# A minibinder against a TetR/AcrR family regulator

The starting design is an 89-residue minibinder that rests its second and third helices, and the loop between them, against a largely helical face of a TetR/AcrR family transcriptional regulator from Pseudomonadota. All structures and binding effects here are predictions from computer-generated interfaces, not measurements.

Target sequence: MTATATPDPIATPRRRGRPARPEADVRHAVLQATLDLLLTQGYEATTIEAVAAHAGVAKKTVYRHAGNRDELVGLAVREWTDGFAPQLQRDARHADDVLPLLHDILQAVCAQALSAQAVRVFRLLTTDFPGKDALLQAYLDNGIGRGRALLTDWLRRQQQRGLLRAGDPEQMARLVLSMAVAEPLRERAIGVVAEDASVDAHLRDCLQLMEPMLQAA

Starting binder sequence: MSRRRRRDDDDDDDDDDDDDDVDERAEDFLELLRELRERSGDPELARLFLRFFESFAEFHAEFGDFGGFTLSDFLSLMREFLEAYADRS

The predicted pose of the binder on its target:
Amino acid sequence: MTATATPDPIATPRRRGRPARPEADVRHAVLQATLDLLLTQGYEATTIEAVAAHAGVAKKTVYRHAGNRDELVGLAVREWTDGFAPQLQRDARHADDVLPLLHDILQAVCAQALSAQAVRVFRLLTTDFPGKDALLQAYLDNGIGRGRALLTDWLRRQQQRGLLRAGDPEQMARLVLSMAVAEPLRERAIGVVAEDASVDAHLRDCLQLMEPMLQAA
Amino acid sequence: MSRRRRRDDDDDDDDDDDDDDVDERAEDFLELLRELRERSGDPELARLFLRFFESFAEFHAEFGDFGGFTLSDFLSLMREFLEAYADRS
């Protein structure tokens, strides 16, 4: 029974050839530091140097992920859409499976899009500030735009299987996400509901309305 | 009546045919919804259509066309939903 590790009483020198953290954990820490600084200190203060200091990493490490703060925010937003992307890789087997699967998908989308962090980023992007256009574009490309593209692909696949009515799947995706997310997003952004309020009843209402558009003839 | 068209024309607003078209589409949708409510035996469905119209109109009033989905596109697709329900037996 060995009481303590013997070799490292003063192992203060860092060994660059032996990183202690998986690359995914370091990347996540950098991206979370980016969002935390953005939301607590504002856009102008969110510099690569500040992100590195906040994440506890070298500036070089931050540059491995992105060349600027807008790209860092875009990657952080992409982590949200990565959080629900696996649900959108599933396919319905039968017509009776389509709406339950869409319900699972929309639950996953709402969990990411309505988090406290996501709502605060949304609120920031509804204001004006110098540099907003590039940040907004990175947000749209990695968040709403990517989510819409994933749902468009999912809808198209179900149509090709004969399980959904024909139509423009991109327009369907825009409407589906608008109905599912707009009300709860607004309510949280203006502070009239709690961050952890359930969306279950809301999503059931959404699916009730969407059913005739989605069902194959 | 006259108050439903409260426009602030004193600002340097461009005359935008898209805005007038959106207002016309909203009026058309609400009229179709009223017709559905009068003839439908499903008052819950009519309530849901009205709810989601009002919900998105509130979102649009607060945040505009955020994310690129315009009120015009929303109204066109919601009308498609209404027509699909009206055609079901």

On binder helix 2, Phe52 sits among target Met179, His202, Asp205, Cys206 and Leu209, while Arg51 forms salt bridges to target Glu183 and Asp205. Binder Phe59, Phe63 and Phe66 gather around target Phe122, and helix 3 runs from target Leu175 to Pro212. Throughout, residues numbered below 90 are the binder's and those above 120 are the target's.

Each design is made from, and compared with, the baseline: the best design so far. Swaps carry forward only when their design becomes the baseline.

## Helix 2 and its neighbours

Design 1 combines Arg51→Tyr, Phe52→Glu, Phe56→Met and Phe59→His. Predicted affinity after these swaps is greatly reduced. No reliable binding arrangement emerges, so the new contacts are unknown. Losing Arg51's salt bridges and replacing Phe52 with a carboxylate near target Asp205 are plausible causes, though the swaps cannot be separated.

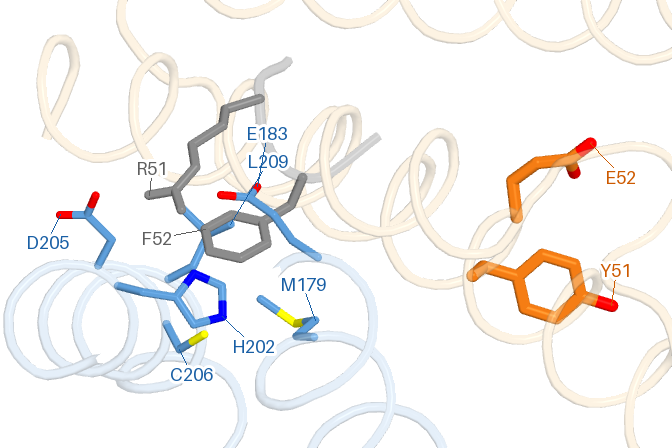
Arg51→Tyr and Phe52→Glu, overlaid on the earlier pose near target Met179, Glu183 and Asp205, with old side chains gray, new ones orange and target residues blue. Only one of the repeated predictions is pictured each time, with dashes for its possible hydrogen bonds; the discussion ignores those that don't recur across predictions.

Following Phe52→Val and Tyr85→Trp in design 2, modelled binding is reduced. Trp85 touches target Pro212 as tyrosine did, but Val52 reaches only Met179 and Glu183. The binder shifts, and Arg51 loses its bridge to Glu183. Valine is probably too short to fill the space the ring occupied.

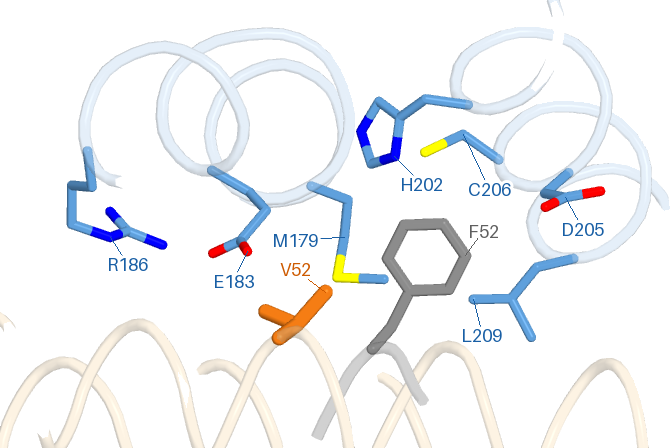
Phe52→Val beside target Met179, His202, Asp205, Cys206 and Leu209.

Owing to Arg51→Val and Phe56→Tyr in design 3, the complex is predicted to weaken. Val51 has no lasting partner, whereas arginine paired with two acidic residues and hydrogen-bonded to target His202. Tyr56 leaves Ser178 and Ala182 for Arg186, and Phe52 loses Asp205 and Cys206. The missing positive charge is a likely cost, although either swap could contribute.

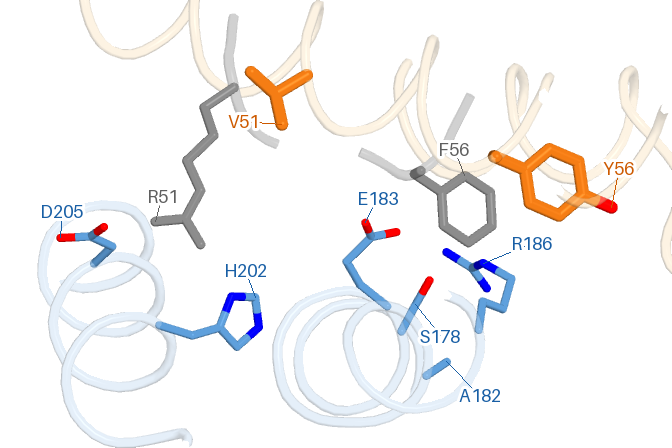
Arg51→Val and Phe56→Tyr with target Ser178, Ala182, Glu183, Arg186 and Asp205.

When Leu48→Lys and Phe69→Met are introduced in design 4, computed binding is essentially unchanged. Leucine lay against target Asp205 and Gln208; lysine forms a salt bridge to the former and a hydrogen bond to the latter. Met69 keeps Arg174 but loses Ser178. The new polar bonds may merely repay the cost of displacing water.

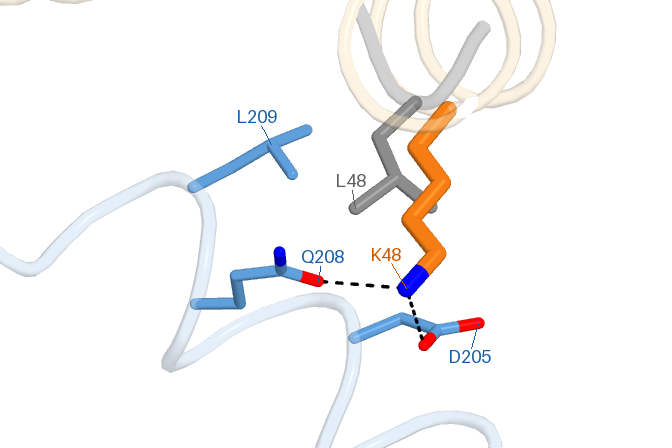
Leu48→Lys beside target Asp205, Gln208 and Leu209.

Design 5 pairs Leu48→Ile with Phe56→Tyr, and expected affinity falls. Ile48 only grazes target Asp205 and Leu209, and Tyr56 again moves to Arg186. Arg51 loses Glu183, while Phe52 loses Asp205 and Cys206. The resemblance to design 3 suggests that Tyr56 unsettles its neighbours in this setting, but it is never tested alone.

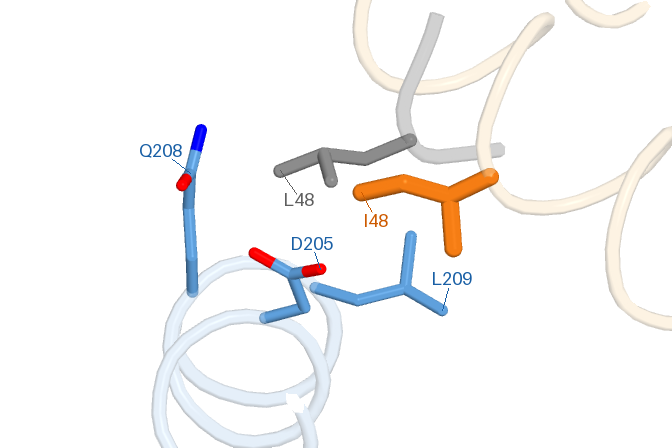
Leu48→Ile beside target Asp205, Gln208 and Leu209.

## The loop and flanking helices

Following Phe69→Met and Leu77→His in design 6, predicted binding is about the same. Met69 retains target Arg174 and trades Ser178 for Leu175, while His77 preserves leucine's contacts with Gln171 and Leu175. Both positions appear to accept some change in chemistry.

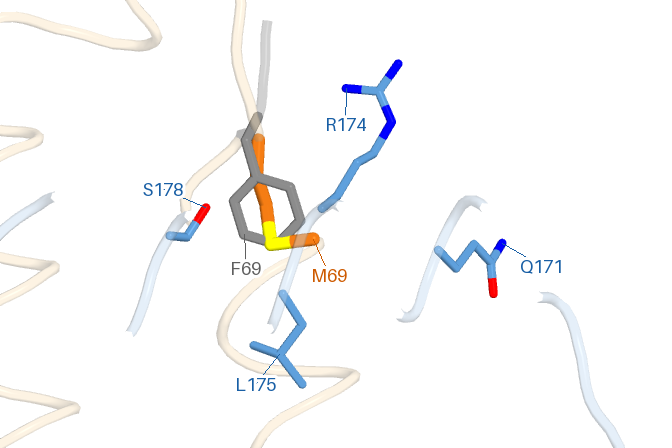
Phe69→Met with target Gln171, Arg174, Leu175 and Ser178.

With Phe52→Met, Glu58→Asn, Glu62→Arg and Tyr85→Lys in design 7, the modelled complex weakens severely. The binder's placement is too uncertain to assign contacts. Besides removing the ring at 52, the swaps take away the charge with which Glu58 paired with target Arg186 and add a positive one nearby, which could repel it.

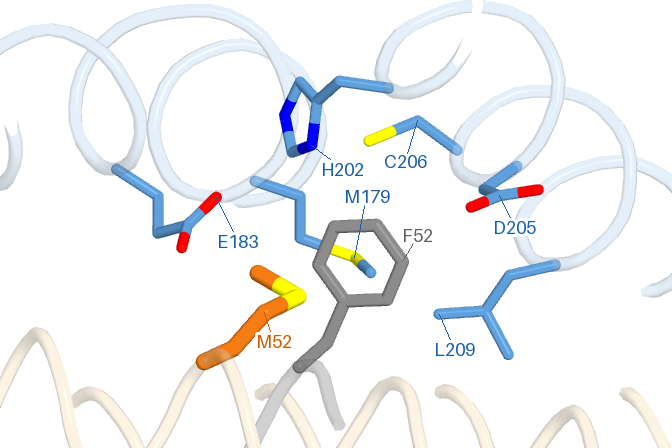
Phe52→Met with target Met179, His202, Asp205, Cys206 and Leu209.

When Phe63→Ile and Phe66→Val enter the baseline in design 8, predicted binding is greatly weakened. Ile63 keeps target Phe122 but gives up Thr126 and Arg186. Phe66 spanned Phe122, Leu125, Thr126, Leu136, Tyr139 and Ile144, of which valine reaches only Ile144. The smaller, β-branched side chains apparently leave much of this hydrophobic patch uncovered.

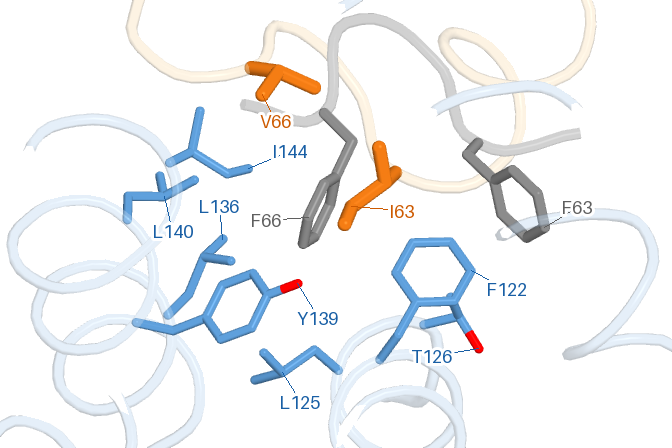
Phe63→Ile and Phe66→Val near target Phe122, Thr126, Leu136, Tyr139 and Ile144.

Design 9 carries Glu62→Asp and Phe69→Met, and predicted affinity improves. Glu62 only brushed target Ile190, whereas the shorter aspartate forms a salt bridge with Arg186. Met69 touches Arg174. Since Met69 also appears in two neutral designs, the new bridge is the likelier explanation, though Asp62 is not tested alone. This design becomes the baseline, with both swaps carried forward.

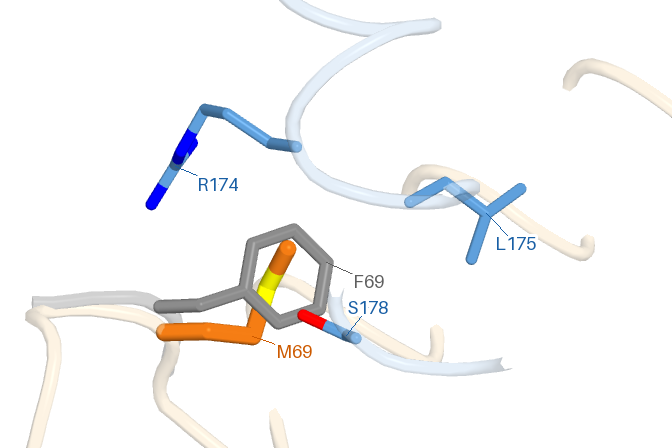
Phe69→Met beside target Arg174, Leu175 and Ser178.

Following Phe56→Tyr and Gly67→Phe in design 10, computed binding is effectively unaltered. Tyr56 this time stays by target Ala182 and adds Ser178. Phe67 preserves glycine's backbone hydrogen bond to Arg148 and reaches Ile144, Val181, Ala182 and Leu185, while Phe66 loses Thr126. There is room for a ring at 67, but the contacts do not explain why no gain follows.

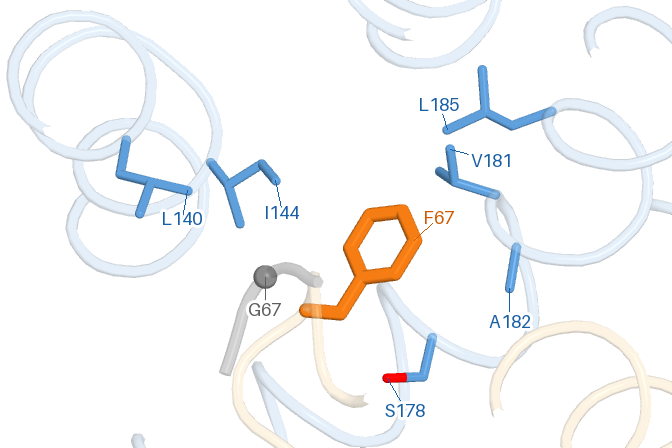
Gly67→Phe among target Ile144, Val181, Ala182 and Leu185.

Owing to Glu44→Phe, Asp62→Asn, Phe63→Tyr and Gly67→Leu in design 11, the complex is expected to weaken sharply. No dependable pose is found. Asn62 lacks the charge that paired with target Arg186, Tyr63 adds a hydroxyl to a ring beside Phe122, Leu67 restricts the loop, and Phe44 replaces a marginal contact with Gln208. Which of these matters remains unresolved.

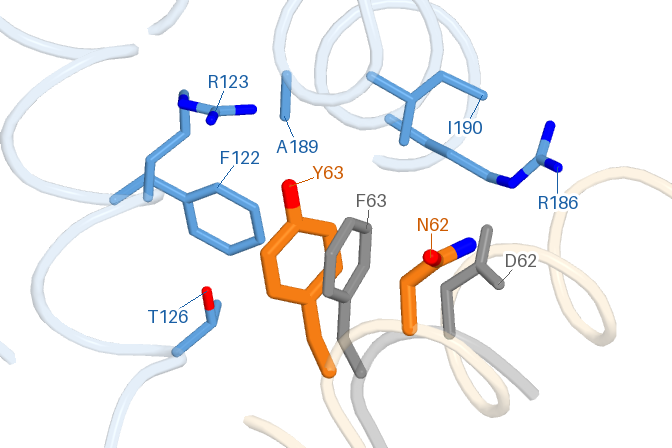
Asp62→Asn and Phe63→Tyr, overlaid on the earlier pose near target Phe122, Thr126 and Arg186.

When Arg6→Lys and Phe66→Leu are introduced in design 12, modelled binding stays much as it was. Neither residue at 6 engages the target consistently. Leu66 loses target Tyr139 but retains Phe122, Leu125, Thr126 and Leu136. Compared with valine in design 8, this suggests that hydrophobic reach matters more here than aromaticity.

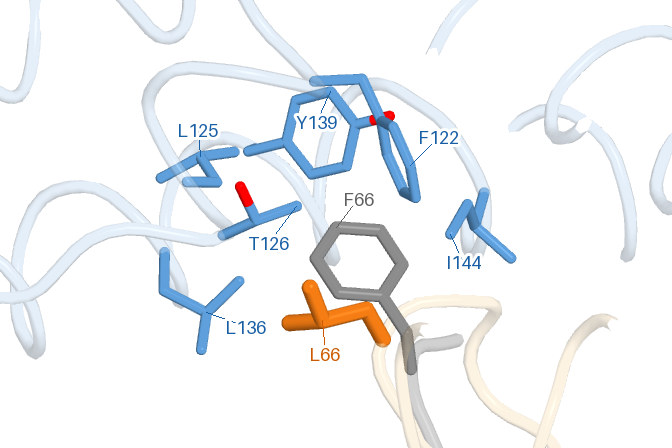
Phe66→Leu with target Phe122, Leu125, Thr126, Leu136 and Tyr139.

## Helix 3 and the wider interface

Design 13 combines Asp62→Ser, Gly67→Trp, Phe81→Val and Tyr85→His, and predicted affinity rises. Trp67 replaces glycine's backbone bond to target Arg148 with side-chain contacts to Ile144, Leu177, Ser178, Val181 and Ala182. Ser62 holds Arg186 through a hydrogen bond instead of a salt bridge. Val81 gives up Met172 and Leu175, keeps Met213 and gains Met210. His85 stays against Pro212 and adds a hydrogen bond to the backbone of Leu209.

Burying the broad indole and seating helix 3 differently could both help, but no single swap can be credited. All four pass into the new baseline.

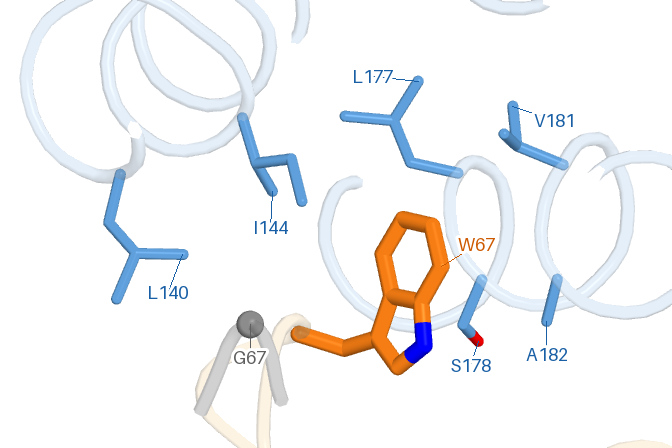
Gly67→Trp among target Ile144, Leu177, Ser178, Val181 and Ala182.

Following Leu77→Phe and Met78→Leu in design 14, computed binding is reduced. Phe77 keeps target Leu175 but loses Gln171, and Leu78 no longer holds methionine's contact with Leu175. Binder Leu45 and His85 also stop nestling against Leu209, which a new salt bridge from Arg47 to Asp205 does not offset. Methionine's length and flexibility may suit position 78 better.

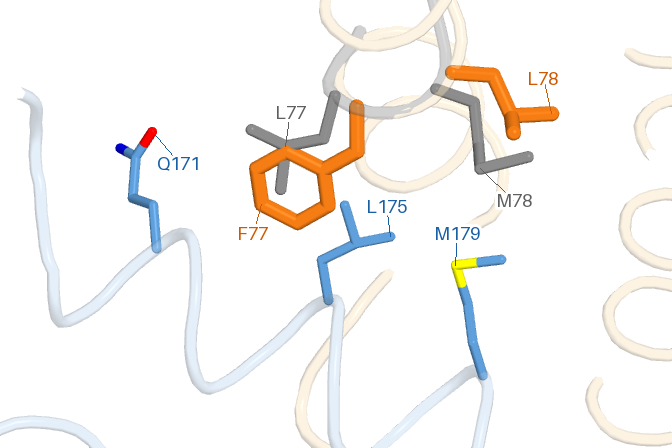
Leu77→Phe and Met78→Leu beside target Gln171, Leu175 and Met179.

With Leu45→Phe, Phe59→Val, Phe63→Tyr and Glu80→Ile in design 15, the predicted complex weakens. Phe45 and Tyr63 keep their predecessors' partners, and Ile80 sits more firmly against target Met213. Val59, however, loses Phe122 and Leu185, and Arg51 loses its bridge to Asp205. Shrinking residue 59 is a plausible cause, though not an isolated one.

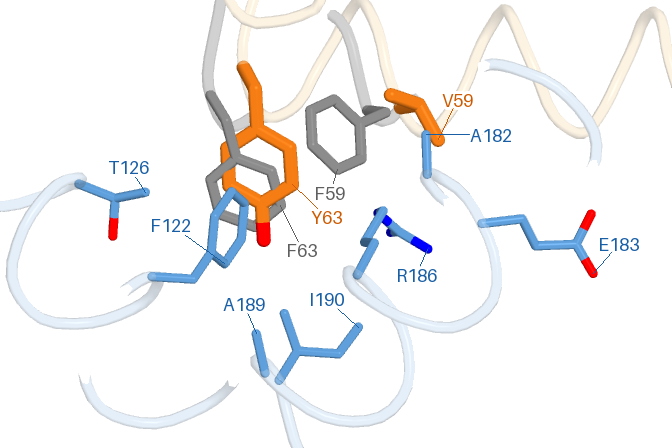
Phe59→Val and Phe63→Tyr with target Phe122, Thr126, Ala182 and Arg186.

## The complex as a whole

Design 13 is the best overall, differing from the start by Glu62→Ser, Gly67→Trp, Phe69→Met, Phe81→Val and Tyr85→His. It is predicted to bind far better than the starting design, through a confidently modelled interface.

Final binder sequence: MSRRRRRDDDDDDDDDDDDDDVDERAEDFLELLRELRERSGDPELARLFLRFFESFAEFHASFGDFWGMTLSDFLSLMREVLEAHADRS

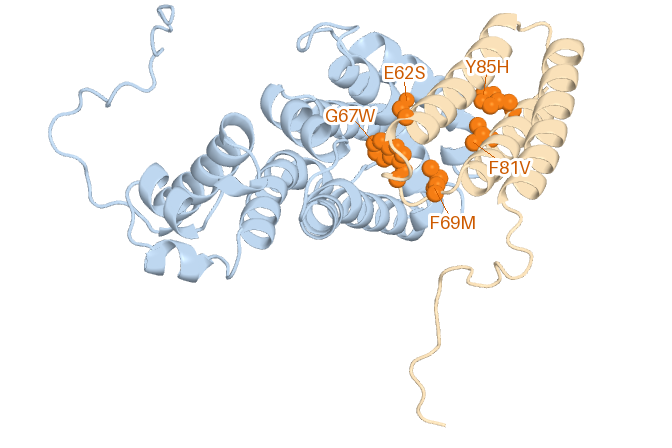
The final complex, with the target pale blue, the binder pale orange and side chains that differ from the start as orange spheres.

## What the target asks of a binder

The predictions favor large hydrophobic side chains along helix 2 and the loop: phenylalanine at 52 against target Met179 and Leu209, phenylalanines at 59 and 63 beside Phe122, and phenylalanine or leucine at 66. Around these, they favor arginine at 51 for the target's acidic Glu183 and Asp205, and glutamate at 58 with aspartate or serine at 62 for Arg186. Tryptophan at 67, valine at 81 and histidine at 85 are favored as a set, together with Ser62, while methionine at 78 maintains contact with Leu175. Position 69 accepts either phenylalanine or methionine.

The predictions argue against shrinking the central aromatics to valine, removing the charge at 51, or placing like charges next to target Asp205 or Arg186. Because every design changes several residues, these preferences are inferences from combinations of swaps.